# A nanobody against bacterial thioredoxin: design review

The starting design was a 118-residue nanobody (VHH) modelled against bacterial thioredoxin, where it sat over the active-site segment and neighbouring loops. All structures and outcomes described here came from structure prediction, and none was measured in an experiment.

Target sequence: MAVTNVTDADFANETNEGLVLADLGAPWCGPCKMIAPVLEELDAEMSGKAKIVKLDVDQNPETAQEYGVMSIPTLLFFKDGELVDKKVGFKSREELAETLNQHQ

Starting nanobody: QWQLVESGGGLVQAGGSLRLSCTASGFTLSNYDMGWYRQTAGNEREWVAFIYRDGTTFYADSVKGRFTISRDNAKNTVYLQMNSLKPEDTAVYYCATADPSRGFRPSWGQGTPVTVSS

Computed backbone of the complex, before any changes:
Amino acid sequence: MAVTNVTDADFANETNEGLVLADLGAPWCGPCKMIAPVLEELDAEMSGKAKIVKLDVDQNPETAQEYGVMSIPTLLFFKDGELVDKKVGFKSREELAETLNQHQ
Amino acid sequence: QWQLVESGGGLVQAGGSLRLSCTASGFTLSNYDMGWYRQTAGNEREWVAFIYRDGTTFYADSVKGRFTISRDNAKNTVYLQMNSLKPEDTAVYYCATADPSRGFRPSWGQGTPVTVSS
């Protein structure tokens, strides 16, 4: 239903199966706040097709380090546990949906 | 030691313009994403504008079309050009950057006060 919060501890388990979009951001980050409602709409649109998760890099720095994240928000796209795409910065719902549909 | 120093604030009539500066020392500003924020008494800091290291910019809706963030790498400085100022823009303005190697926690400057009179 809603975009699920994940942590460094459960990130691998939450991205290991199916098509997953992971939003790495922080609460102080303005563009991260702009993309939040976009991801909620996308989550509803993609129900049953993809899972969207969110990780707060302030509280969970290990995942950002692992994937070499230098700017936020960063959107990581996983298919069955494999990183298949990465986008940095604000993106429109249409662009994100297109990217998810390409990796179905 | 990372330091950010804001300057350029002051008193201005509604409809006027100001340019704020944020000069970095102790690090190379072009290697980091930078933001401008503002704060009124008793409230949390409000995001205003952001510039990524690749030059891409974003603005809060309340300032879009009136404010412009820019960067001068040779001067290690980020600017906020504020046009068509309104009394609602009255605040202390801060610049900030985050270090990804330290969990993206912001480093803040001291702030520069801006007052827009009606």

Numbering runs sequentially along each chain and follows no antibody scheme.

The nanobody's CDR3 placed A98 and P106 against target W28, and P100 against target M70. In the same loop, F104 lay among target V57, V69, M70, S71 and I72, with its backbone hydrogen-bonded to W28. From CDR1, D33 formed a hydrogen bond with target S71.

In CDR2, Y52 and R53 hydrogen-bonded to the target backbone at I72 and M70, respectively, while F50 touched target P31 and F58 covered target P31, M34 and F90. The framework also took part: W47 rested on the target helix at G30, P31 and M34, and Y37 bonded to the backbone of target W28.

## D33G

With D33G in CDR1, the variant was expected to be a far weaker binder than its parent, the starting design. Glycine removed the side chain that had touched and hydrogen-bonded to target S71. The nanobody could no longer be placed reliably on the target, so the role of that lost bond remained uncertain, and aspartate was kept.

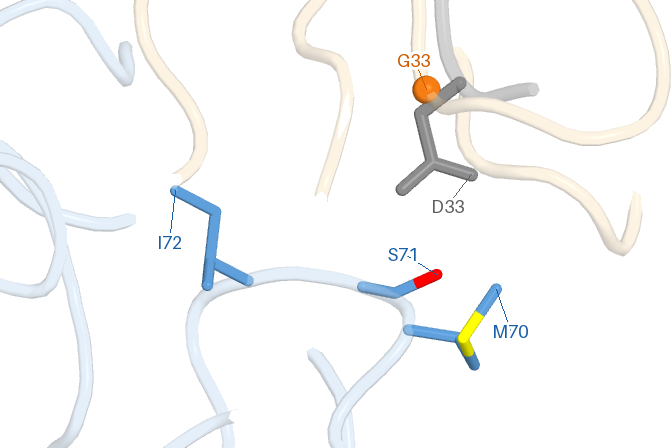
D33G is shown near target M70, S71 and I72, with the old side chain in gray, the new residue in orange and target residues in blue. Throughout, dashed lines are the polar contacts of just the one model drawn; a bond that most other predictions lack is treated as absent in the text.

## P100S

The CDR3 substitution P100S left predicted affinity about the same and was not carried forward. Proline had rested against target M70, whereas serine only grazed V69 and M70. Close contact from the proline ring therefore seemed dispensable.

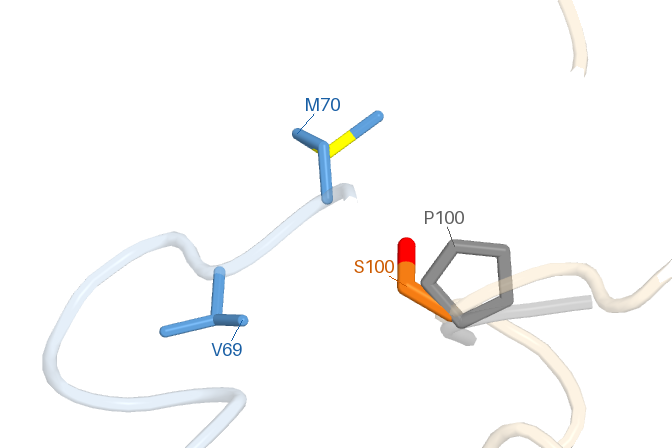
P100S is shown beside target V69 and M70.

## F58Y

F58Y in CDR2 gave a better predicted binder, which became the parent. Tyrosine preserved the ring's contacts with target P31, M34 and F90 and added a hydrogen bond to the F90 backbone. The hydroxyl plausibly helped by reaching a polar partner at the edge of this hydrophobic patch without displacing the ring.

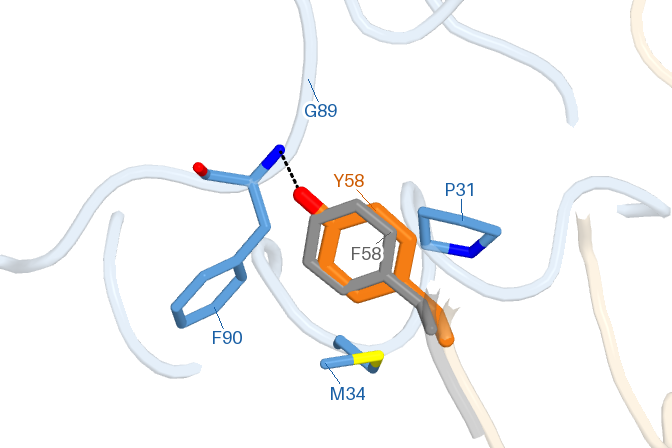
F58Y is shown with target P31, M34, G89 and F90.

## L29I

The CDR1 substitution L29I was expected to enhance affinity, and it joined F58Y in the parent. Neither leucine nor isoleucine made a persistent contact with the target, so the contacts did not explain the gain. An effect of the branched side chain on the shape of CDR1 was one possibility.

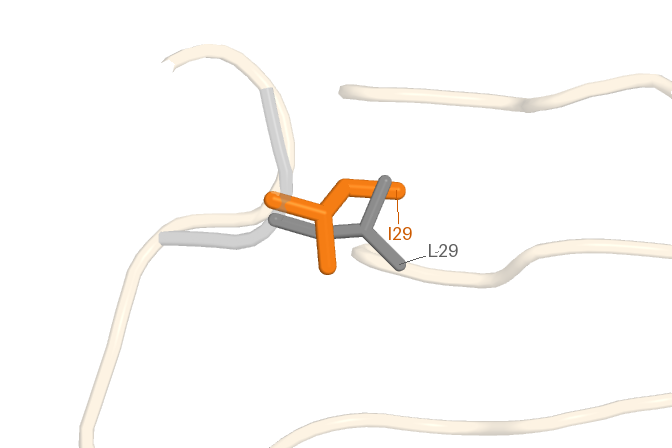
L29I is shown in the nanobody, with no target residue near enough to draw.

## D33S

D33S produced a much poorer predicted binder and was dropped. Serine still hydrogen-bonded to target S71, and binder Y52 gained a contact with target V88, but binder R53 lost its hydrogen bonds to target S71 and the M70 backbone. This suggested a second job for the aspartate, whose negative charge may have held the arginine in position.

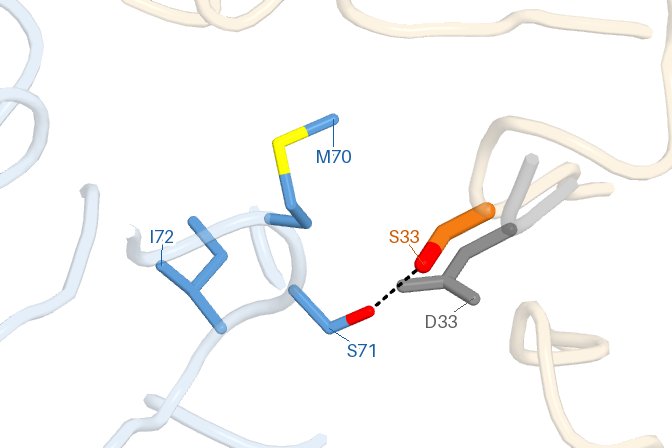
D33S is shown next to target M70, S71 and I72.

## G103L

Introducing G103L into CDR3 was expected to reduce affinity, so glycine stayed. It had made only marginal contact with target V57, D58 and P61, while leucine settled against P61. The added hydrophobic contact apparently failed to offset some other cost, perhaps the loss of a loop conformation that glycine adopts easily.

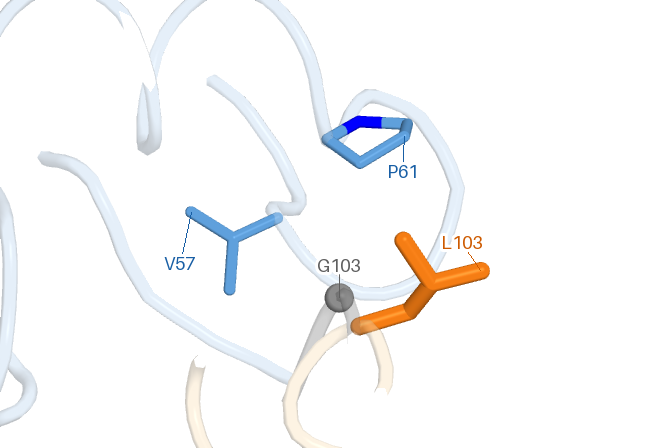
G103L is shown with target V57 and P61.

## F104L

The F104L variant was expected to be a weaker binder than the parent and was set aside. In the parent, this CDR3 phenylalanine reached target V57, A64, V69, M70, S71 and I72, of which leucine retained only V57, V69 and M70. Although also hydrophobic, the smaller side chain probably filled this largely nonpolar site less completely.

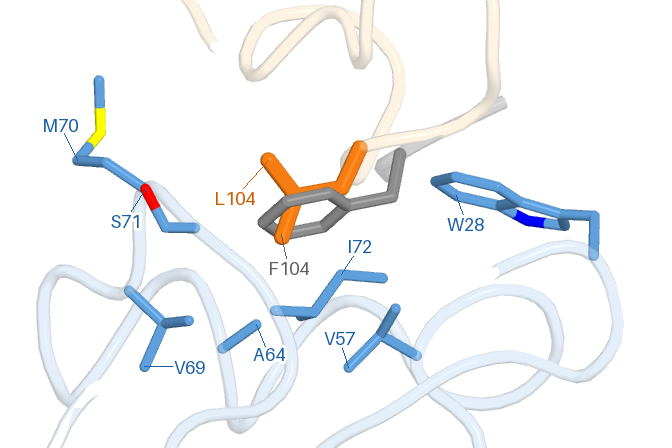
F104L is shown among target W28, V57, A64, V69, M70, S71 and I72.

## P100G

P100G made the nanobody a poorer predicted binder, and proline was retained. The ring's contact with target M70 gave way to a hydrogen bond between the two backbones, while binder Y58 lost its bond to the backbone of target F90. Since serine had been tolerated here, glycine's extra flexibility was a likelier cause than the missing ring contact.

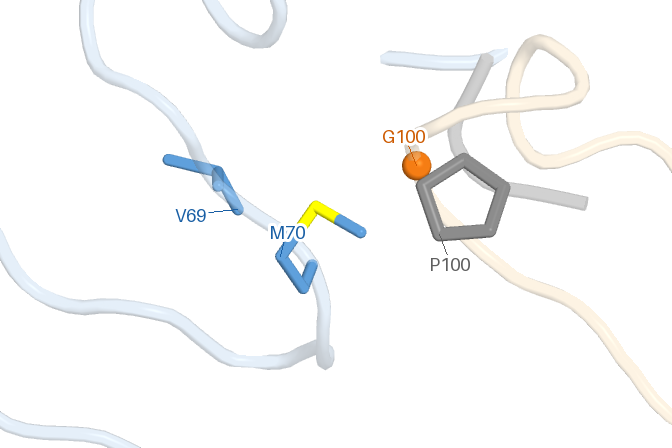
P100G is shown alongside target V69 and M70.

## R53Q

In CDR2, R53Q was expected to reduce affinity and was not adopted. Arginine had lain against target M70 and hydrogen-bonded to both its backbone and S71. Glutamine made no lasting contact with the target, presumably because the shorter, neutral side chain could not reproduce arginine's reach and arrangement of hydrogen-bond donors.

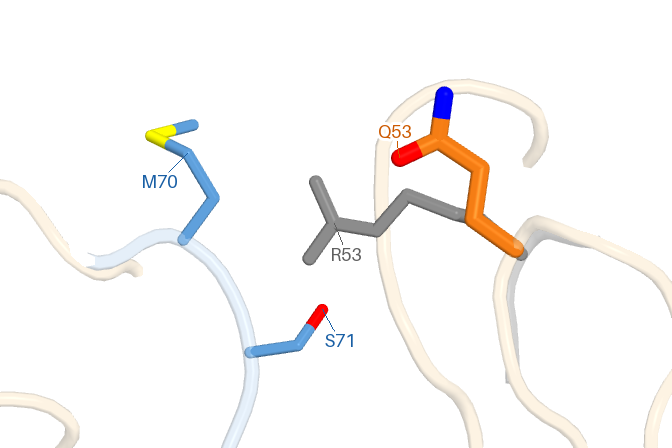
R53Q is shown with target M70 and S71.

## D33Y

The D33Y variant was expected to be a far weaker binder, leaving the parent unchanged. Tyrosine traded the hydrogen bond to target S71 for packing against W28, S71 and I72. Meanwhile, binder W47 lost contact with target P31, and binder R53 lost its bonds to target M70 and S71. The bulky, uncharged ring appeared to gain its contacts at its neighbours' expense.

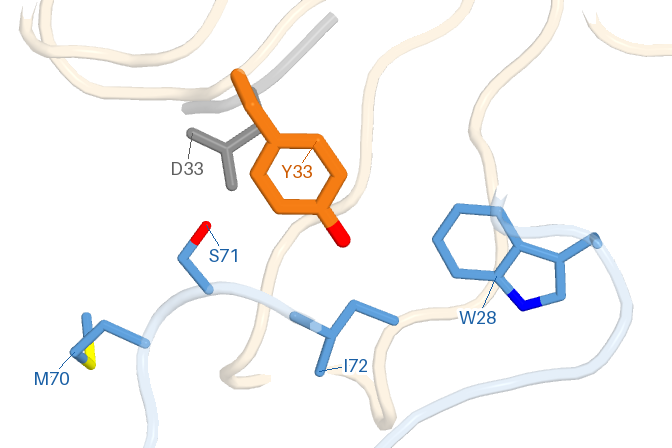
D33Y is shown against target W28, M70, S71 and I72.

## R53S

R53S yielded a poorer predicted binder and was discarded. Like glutamine, serine kept none of arginine's contacts with target M70 and S71. Together, the two variants suggested that polarity alone was insufficient here, and that length, positive charge or both mattered.

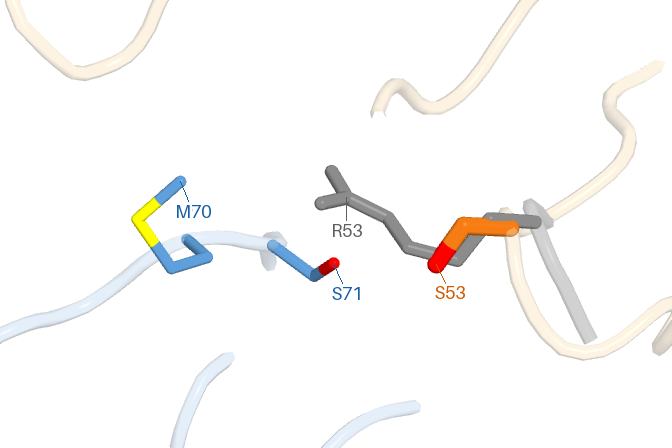
R53S is shown near target M70 and S71.

## P106W

Placing tryptophan in CDR3 with P106W was expected to reduce affinity, and the parent stood. Both residues lay against target W28, so the contacts offered no clear explanation. The large indole may have been awkward to accommodate beside the target's own tryptophan.

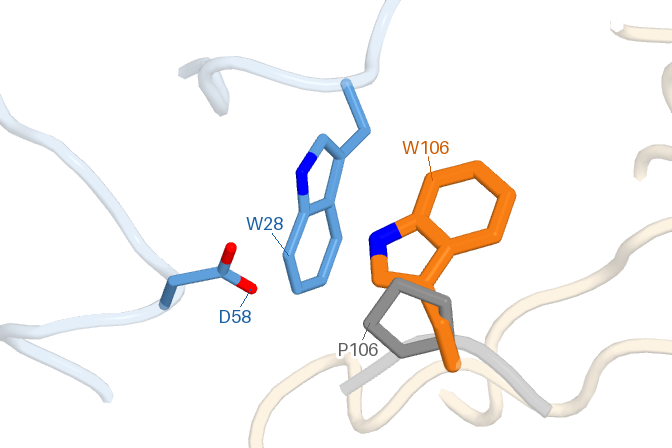
P106W is shown with target W28 and D58.

## A98N

With A98N in CDR3, the nanobody was expected to be a weaker binder, so alanine remained. Asparagine touched target W28 just as alanine had. The unchanged contact left the cause open, although partly burying a polar amide against the ring could have cost more than burying a methyl group.

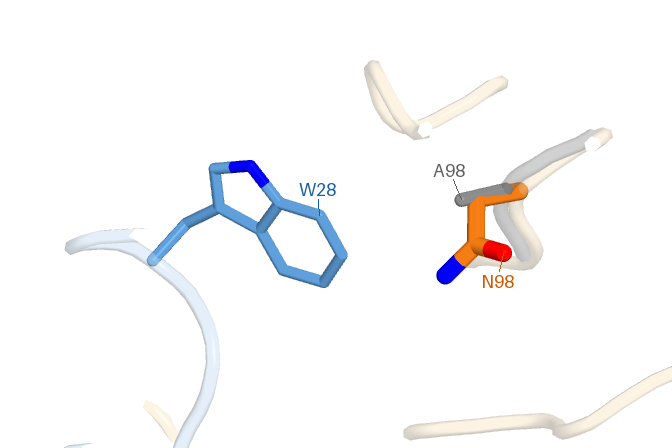
A98N is shown beside target W28.

## P106V

The P106V variant was expected to be a stronger binder and became the parent, now carrying L29I, F58Y and P106V. Valine maintained the contact with target W28, while binder F104 gained a contact with W28 and lost one with target S71. Given the result with tryptophan, a compact hydrophobic side chain seemed to suit this position, and removing proline's backbone constraint may have let CDR3 settle around W28.

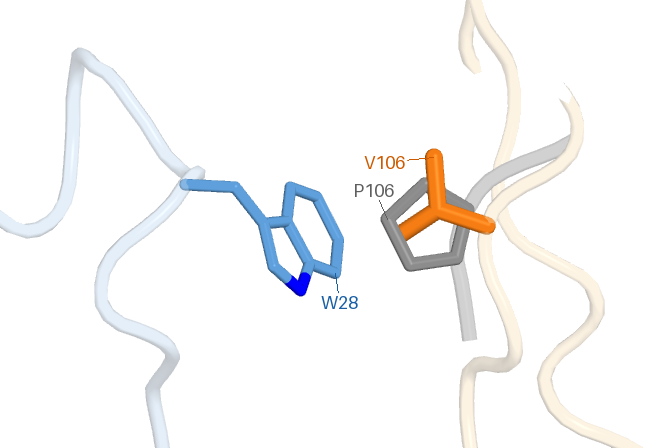
P106V is shown next to target W28.

## D33E

D33E was expected to reduce affinity sharply and was not kept. Glutamate retained the negative charge and the hydrogen bond to target S71, and also pressed against that residue. However, binder R53 lost both its packing and its backbone hydrogen bond at target M70. One extra methylene was apparently enough to misplace the carboxylate. Because replacing R53 itself had cost less, its lost contacts probably explained only part of the penalty at position 33.

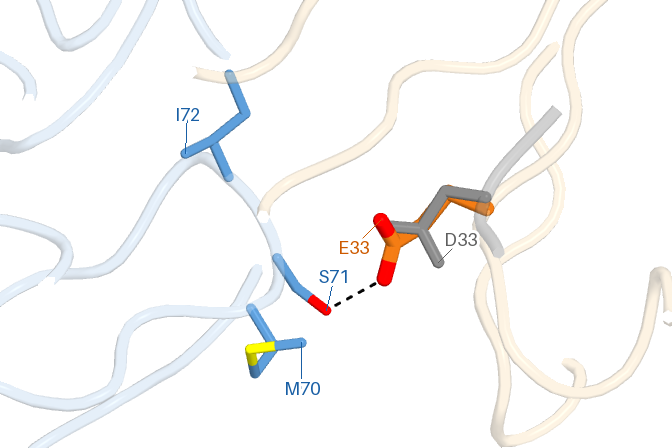
D33E is shown with target M70, S71 and I72.

## Y59M

The CDR2 variant Y59M was a comparable predicted binder to the parent, which kept its tyrosine. That residue had only brushed target M34, and methionine made no consistent contact. Binder Y58 also lost its hydrogen bond to the backbone of target F90 without evident cost, a reason for caution in crediting the F58Y gain to that bond alone.

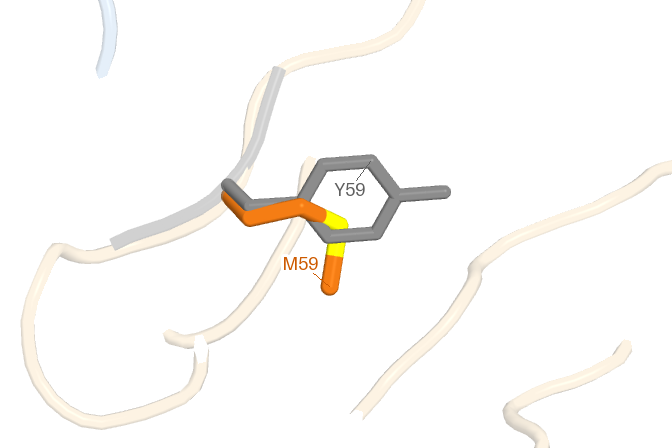
Y59M is shown in the nanobody, with no target residue within drawing distance.

## F104P

F104P resulted in a far poorer predicted binder and was rejected. Phenylalanine had contacted target W28, V57, V69, M70 and I72, whereas proline held no stable contact, and a new one between binder P100 and target I72 did not compensate. The penalty exceeded that for leucine, consistent with vacating a site that leucine had partly filled, though proline may also have distorted the loop.

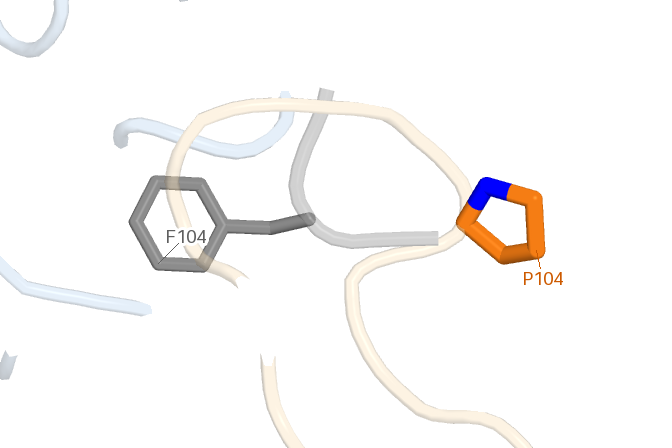
F104P is shown with the old binder laid onto the new pose and no target residue close enough to draw.

## N31D

N31D in CDR1 was expected to leave affinity essentially unchanged and was not carried forward. Neither asparagine nor aspartate engaged the target consistently. Elsewhere, binder F50 gained contacts with target W28 and C29, and binder Y58 lost its contact with target M34. These shifts either offset each other or mattered little.

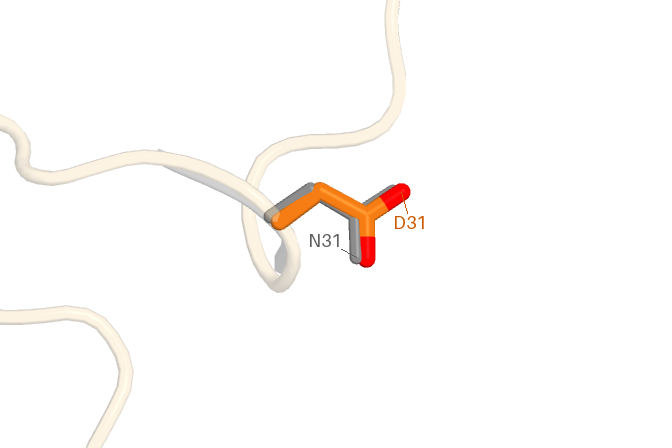
N31D is shown in the nanobody, with no target residue near enough to include.

## The design with L29I, F58Y and P106V

The best design overall combined L29I, F58Y and P106V. It was expected to be a far stronger binder than the starting nanobody, and its interface was predicted with confidence.

Final nanobody: QWQLVESGGGLVQAGGSLRLSCTASGFTISNYDMGWYRQTAGNEREWVAFIYRDGTTYYADSVKGRFTISRDNAKNTVYLQMNSLKPEDTAVYYCATADPSRGFRVSWGQGTPVTVSS

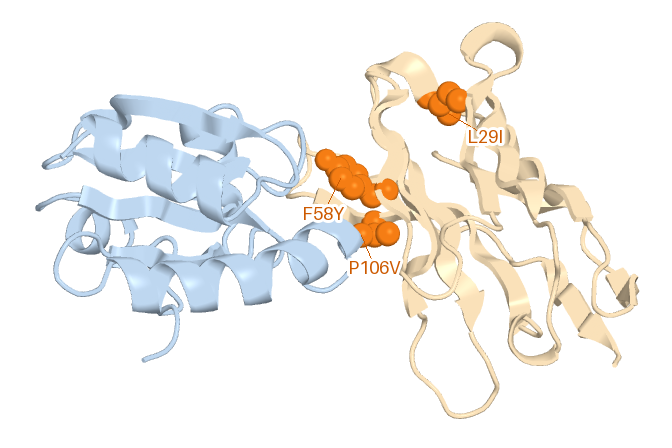
The whole final complex is shown with the target in pale blue, the binder in pale orange and the side chains that differ from the start as orange spheres.

## What the predictions favored

Along the target loop from M70 to I72, the predictions favored precisely placed polar groups. Binder position 33 needed aspartate opposite target S71, as glycine, serine, tyrosine and even glutamate all carried large penalties. Binder position 53 favored arginine, which reached the target M70 backbone where shorter, neutral side chains did not.

The nonpolar surfaces favored closely fitting side chains. On the binder, these were phenylalanine at 104 for the site around target V57, V69 and I72, alanine at 98 and valine at 106 against target W28, and tyrosine at 58 over target P31, M34 and F90. Isoleucine at binder position 29 helped without a steady target contact. Binder Y37, W47, F50 and Y52 also formed part of the interface, but their preferences were untested.

The predictions argued against bulk at binder positions 103 and 106, a polar amide at 98, glycine at 100 and loss of the aromatic ring at 104. A new contact alone was a poor guide to predicted affinity, particularly when it came with the loss of existing contacts nearby.